# Editing a minibinder against the UPF0538 protein C2orf76 homolog

The target was the UPF0538 protein C2orf76 homolog from Boreoeutheria.

Target sequence: MASEDVTITVRLIRSFEHRNFRPVVYHGVHLDQTVKDFIVFLKQDIPLRASLPPPFRNYKYDKLKIVHQAHKSKTNELVLSLEDDDRLLLKEDSTLKAAGIASETEIAFFCEEDYKNYKANPISSW

Starting binder: SPDGWLDAMNPAELDQFLELYEEAFRAELAQGKSGEAVMRRYLAELKNFAEPPRAAQFKRRLERRLRRVINQ

In silico complex, binder last:
């Protein structure tokens, strides 16, 4: 096999504080591509998905972070862990494989500006 | 269920989602698209995300909001 193709879930996070997110499953993801190329692909694909409501299709997603399972009550679970950015934020120059992406990995896709603002004040508005 | 997103929202969550719809709408208008055409499309797609009667209620609220934006 010239390349490794996997299935992954991309968690689109429209809003951290209101917990507005939606999973999108991607099949046939080539792990030898760079994170940068994958981000370009996602930015082109997401606006075309009729299964996503408009607030999710037309937004300025620009960062990827590996999702860890939270070990807490679902009523208190954060949309995305705020820890381990150094390890879990994907670096654009890395391949997906080198960044640790494998079959069944879940990756959050979000706006970096929104993430930074939320980290500064992580209290949910609900 | 992914197809019932609106049905699971409490009133505060619905209000916030309407704001996100308005933001997306204004972004499309900034691209030069017809406000009436975009509004019609948003309203038509709501059946994909909620079952009646929740979809009907949200549709009326969304239409009211988007018409205000068009009329500004």

All structures and binding outcomes here were predicted computationally, and none was measured.

## F17Y+A24G+E45S

In the starting binder, the first baseline, Phe17 lay against target Pro53, Pro55 and Phe56, Ala24 grazed target Pro54 and Pro55, and Glu45 formed a salt bridge with target Arg57. The mutant was predicted to be severely deleterious. It could not be placed reliably, so contacts offered no explanation.

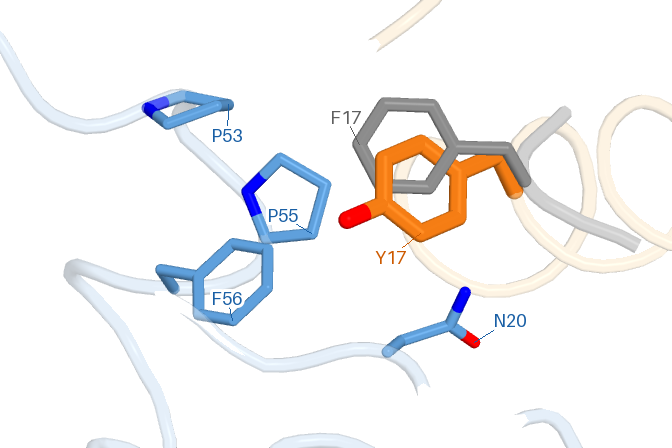
F17Y beside target Asn20, Pro53, Pro55 and Phe56, with the old side chain gray, the new one orange and target residues blue. In every panel, a dashed line is a polar contact in that particular model; some don't hold up in repeat predictions, and the text doesn't count them.

## M9G

The binder's loop residue Met9 only brushed target Asn20. Removing its side chain was predicted to be neutral, and the baseline stayed. Gly9 made no lasting contact and packing elsewhere shifted a little, suggesting that methionine had contributed little.

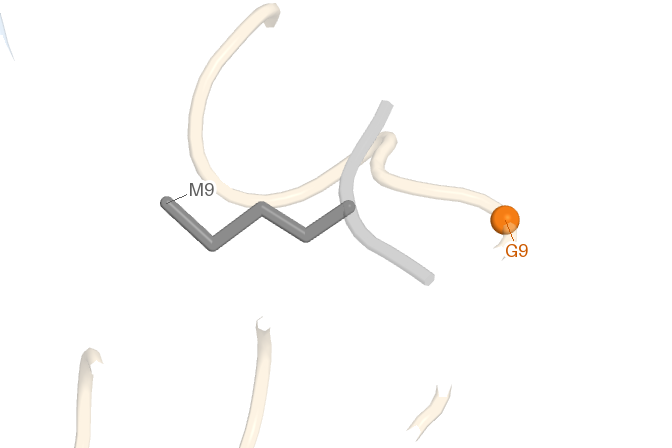
M9G, with the old binder overlaid on the new pose and no target residue near enough to draw.

## Q16Y+E28H+F49Q

Binder Gln16 and Glu28 hydrogen-bonded to target His18 and Asn58, respectively, while binder Phe49 covered target Ser51, Leu52 and Pro53. This mutant was expected to be a weaker binder. Its Tyr16 touched target His18 and Asn20 without hydrogen bonding, its His28 kept the existing bond, and its Gln49 disengaged. Lost aromatic packing plausibly contributed.

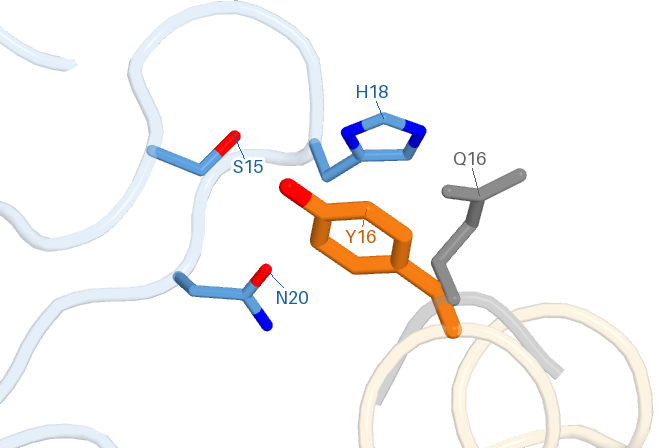
Q16Y with target Ser15, His18 and Asn20.

## L20P+E28P+F49P

Prolines replaced binder Glu28, Phe49 and Leu20, the last of which rested against target Arg14, Asn20 and Pro55. The combination was predicted to be highly damaging. No dependable pose emerged, probably because proline, lacking a backbone amide hydrogen, disrupted both helices.

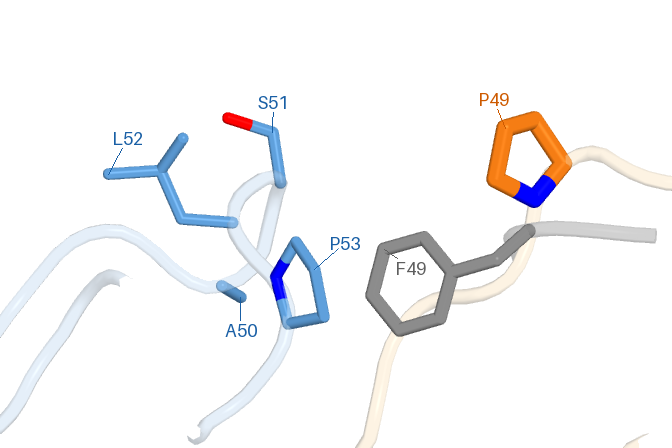
F49P overlaid on the earlier pose, beside target Ala50 through Pro53.

## W5F

Trp5, in a binder loop, contacted target Arg22, Pro53 and Phe56. Phenylalanine was predicted to strengthen binding, and this mutant became the baseline. The smaller ring kept the same partners, and binder Phe17 gained contact with target Asn20, perhaps because the binder settled more comfortably.

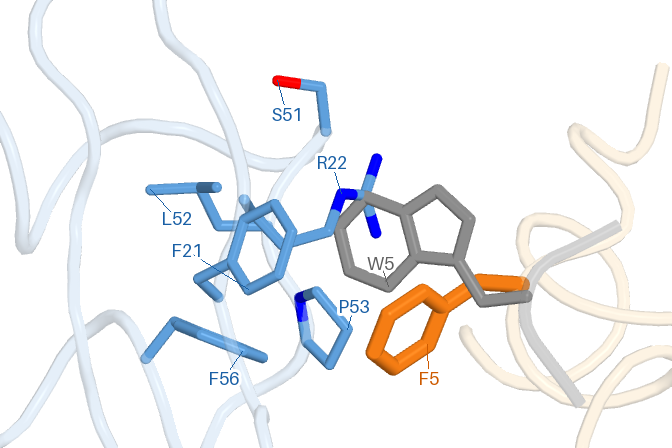
W5F among target residues including Arg22, Pro53 and Phe56.

## F17M+Y42W+F49W

Binder Phe17 and Phe49 both touched the target's proline-rich stretch, where binder Tyr42 met target Pro54. The edits were predicted to be tolerated, without gain, and were not kept. Binder Met17 retained target Pro55 and Phe56, and the tryptophans covered target Leu52 through Pro54. This nonpolar surface apparently accepted other bulky side chains.

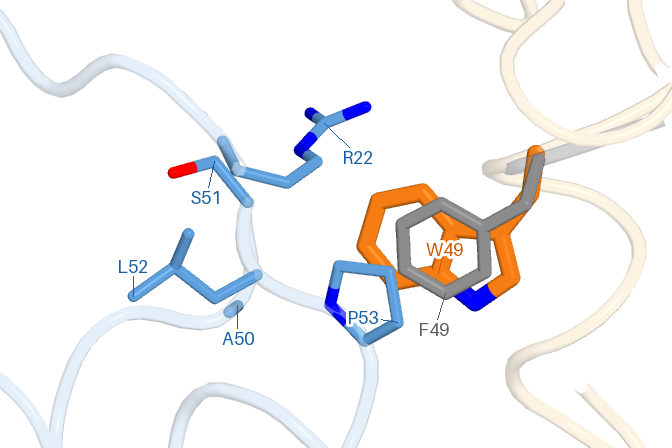
F49W with target Arg22 and Ala50 through Pro53.

## D3Q+M9H+Q16N

In the baseline, Asp3 formed a salt bridge with target Arg22, Met9 skimmed target Asn20, and Gln16 bonded to target His18. Replacing them was computed to be unfavorable. Binder Asn16 bonded to both target His18 and Asn20, but neither new loop residue held a contact. Losing the salt bridge may have outweighed the added bond.

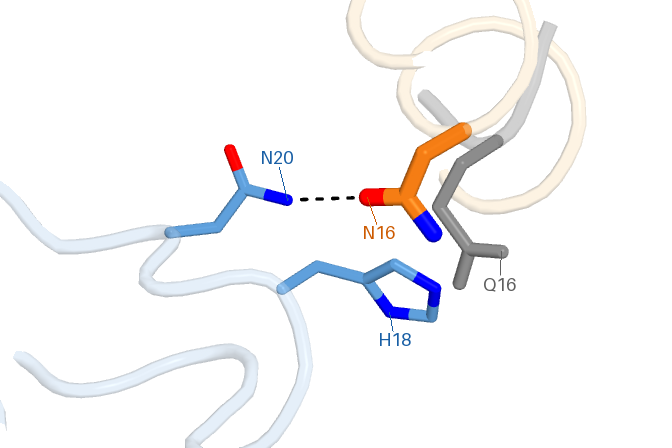
Q16N beside target His18 and Asn20.

## L20Q+A24E+Y42V

Binder Leu20 leaned on target Arg14 and Pro55, and binder Ala24 and Tyr42 on target Pro54. The mutant was expected to be a much weaker binder. It adopted a different pose, with its Gln20 bonding to target Arg14 and Asn58, its Glu24 pairing with target Arg57, and its Val42 out of contact. New polar bonds seemingly could not replace the original nonpolar fit.

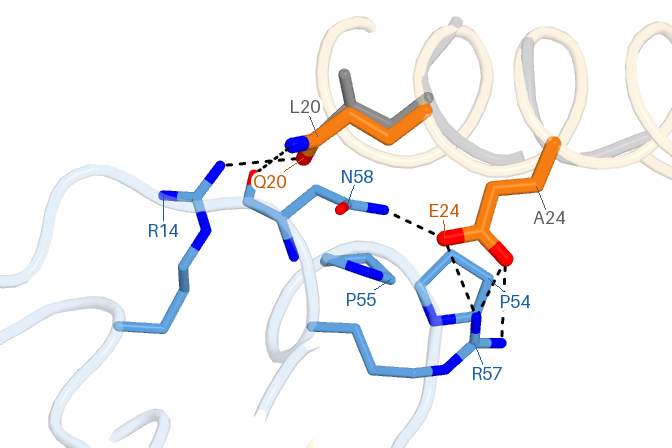
L20Q+A24E near target Arg14, Pro54, Pro55, Arg57 and Asn58, with the old binder overlaid on the new pose.

## F5E+Q16S+L20M

These edits replaced binder Phe5, which sat against target Arg22, Pro53 and Phe56, along with Gln16 by target His18 and Leu20 by target Arg14. They were predicted to weaken binding greatly. Binder Ser16 and Met20 stayed engaged, but Glu5 did not, and the binder lost its Asp3 salt bridge and some Phe17 packing. The ring had probably anchored the loop.

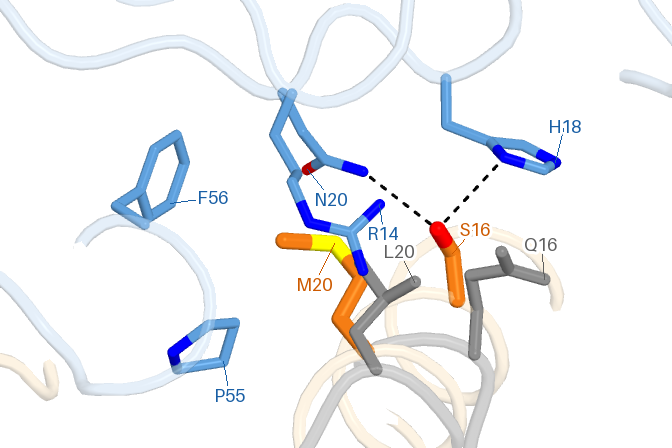
L20M+Q16S with target Arg14, His18, Asn20, Pro55 and Phe56.

## F5Y+E13Q+Q16A

Binder Phe5 occupied the site beside target Arg22, Glu13 had no stable partner, and Gln16 bonded to target His18. Predicted to be beneficial, the edits were all carried forward. Binder Tyr5 and Gln13 bonded to the backbones of target Phe21 and His18, respectively, while Ala16 still touched that histidine. Either new bond might have offset the one lost.

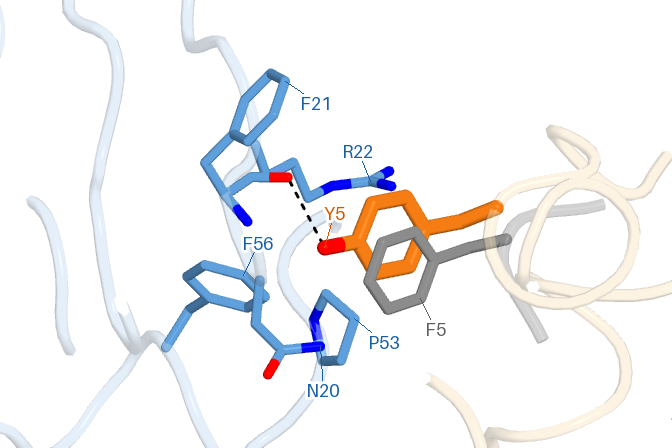
F5Y among target Asn20, Phe21, Arg22, Pro53 and Phe56.

## Y5F+A16D+F17M

The baseline's Tyr5 bonded to target Phe21, its Ala16 touched target His18, and its Phe17 spanned target Asn20, Pro53, Pro55 and Phe56. This mutant was computed to be favorable and became the baseline. Although the tyrosine's bond disappeared, binder Asp16 hydrogen-bonded to target Ser15, His18 and Asn20, and binder Gln13 added bonds to target Arg19 and Asn20. Methionine kept most of the packing. The polar network was a likely reason, though no edit was tested alone.

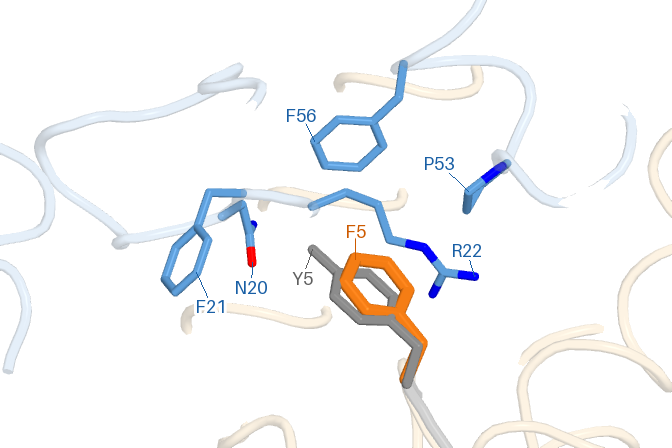
Y5F among target Asn20, Phe21, Arg22, Pro53 and Phe56.

## N10E+L20A+F49H

Binder Asn10 had no regular partner, whereas Leu20 met target Arg14 and Pro55, and binder Phe49 met target Arg22 and Ser51 through Pro53. The set was predicted to be deleterious. Glutamate stayed unengaged, alanine kept only target Pro55, and histidine only target Pro53. Reduced nonpolar coverage was the probable cost.

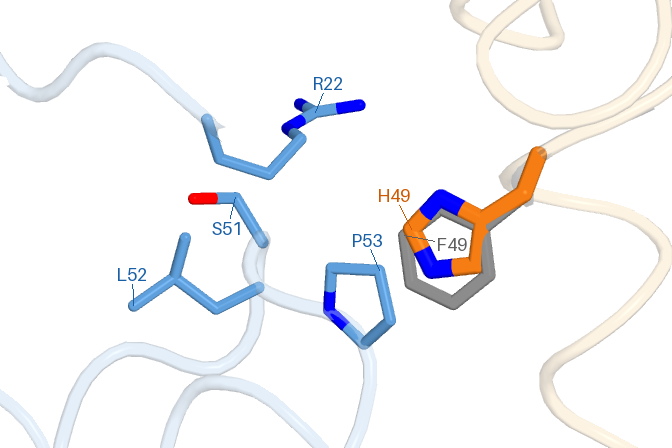
F49H with target Arg22, Ser51, Leu52 and Pro53.

## F5W+Q13N+Y42L

The baseline's Phe5 contacts included target Phe56, its Gln13 bonded along target His18 through Asn20, and its Tyr42 covered target Pro54. These edits were computed to be strongly unfavorable. Tryptophan missed target Phe56 and asparagine bonded only to target His18, although leucine held its contact. The shorter amide may have lacked reach, and tryptophan had already fared worse than phenylalanine here.

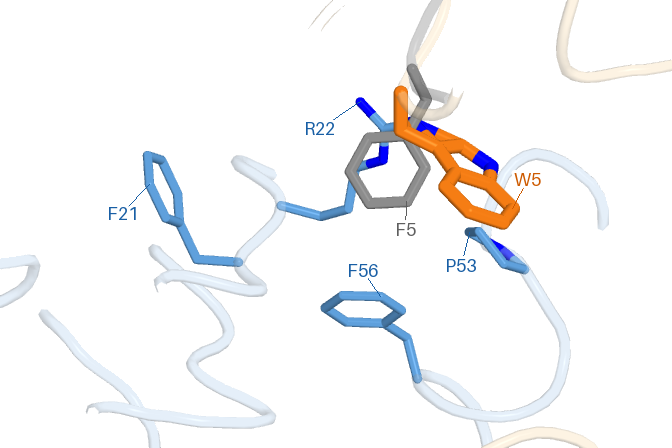
F5W beside target Phe21, Arg22, Pro53 and Phe56.

## F5Q

This edit alone removed the binder's ring from target Arg22, Pro53 and Phe56. It was predicted to weaken binding. Glutamine found no steady partner, and binder Asp3, Gln13 and Met17 each lost a contact, supporting the idea that the ring steadied its surroundings.

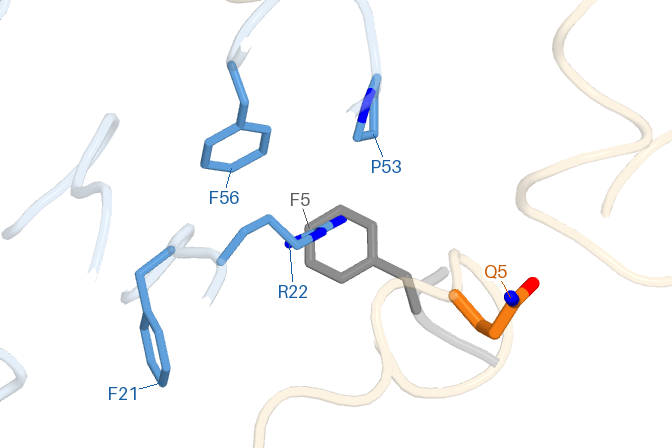
F5Q beside target Phe21, Arg22, Pro53 and Phe56.

## L20R

Binder Leu20 lay against target Arg14 and Pro55. Arginine in its place was predicted to be damaging. It kept both contacts but brought a positive charge close to target Arg14, making repulsion the likely cause.

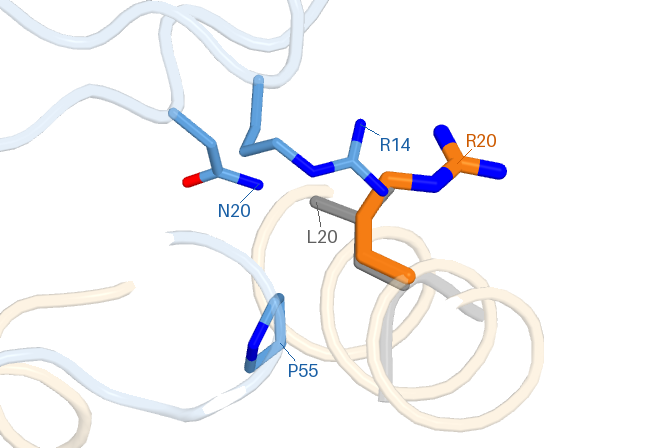
L20R with target Arg14, Asn20 and Pro55.

## Q13L+D16T+Y21K

Binder Gln13 and Asp16 supplied the hydrogen bonds around target His18, while binder Tyr21 rested on target Pro54 and Pro55. The mutant was expected to be a far weaker binder. Its placement was too uncertain to read contacts, but altering the polar network and an aromatic contact together may have been too much.

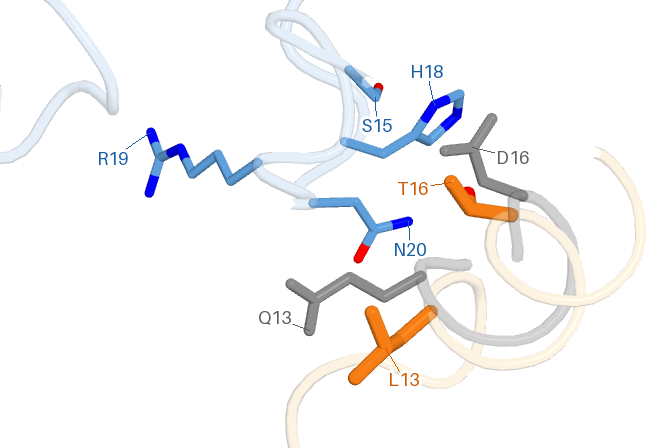
Q13L+D16T overlaid on the earlier pose, near target Ser15, His18, Arg19 and Asn20.

## A12M+Y21V+A24G

Binder Ala12 touched target Trp126, while binder Tyr21 and, marginally, Ala24 met target Pro54 and Pro55. The edits were predicted to be severely damaging. Methionine merely grazed target His18, valine kept only target Pro55, and glycine lost contact. Both thinner packing and a less stable helix could have contributed, since valine and glycine are poor helix formers.

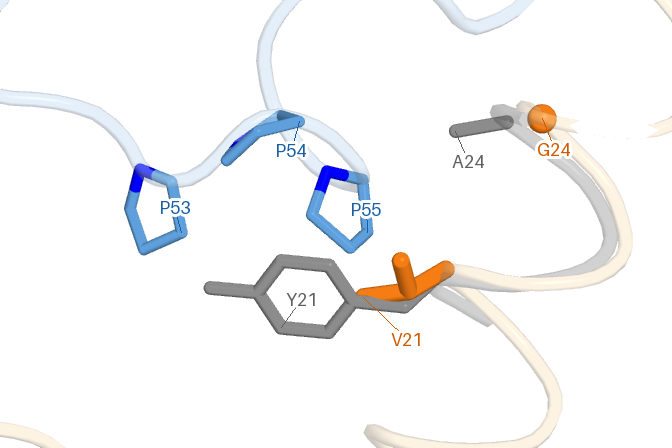
Y21V+A24G beside target Pro53, Pro54 and Pro55.

## W5F+E13Q+Q16D+F17M

The best design carried these net edits and was expected to be a much stronger binder than the start, with a confidently modelled interface.

Final binder: SPDGFLDAMNPAQLDDMLELYEEAFRAELAQGKSGEAVMRRYLAELKNFAEPPRAAQFKRRLERRLRRVINQ

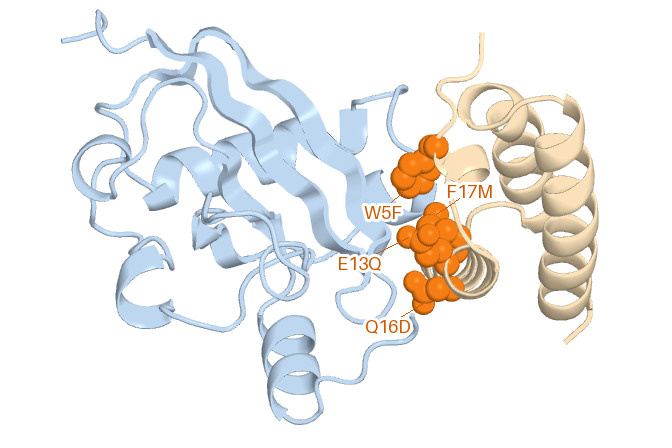
The final complex, with the target pale blue, the binder pale orange and side chains that differ from the start as orange spheres.

The predictions favored an aromatic ring at binder position 5, against target Arg22, Pro53 and Phe56, where phenylalanine beat tryptophan and glutamine in single edits. They also favored bulky, largely nonpolar side chains at binder positions 17, 20, 21, 42 and 49, covering target Ser51 through Phe56. Along the polar edge, they favored binder Gln13 and Asp16 hydrogen-bonding around target His18 and Asn20. These latter preferences rested mostly on combined edits.

Binder Asp3, Glu23 and Glu45 paired with target Arg22, Arg14 and Arg57, respectively, though none was tested alone. The predictions argued against positive charge beside target Arg14, small or polar replacements over the target's prolines, and prolines within the binder's helices.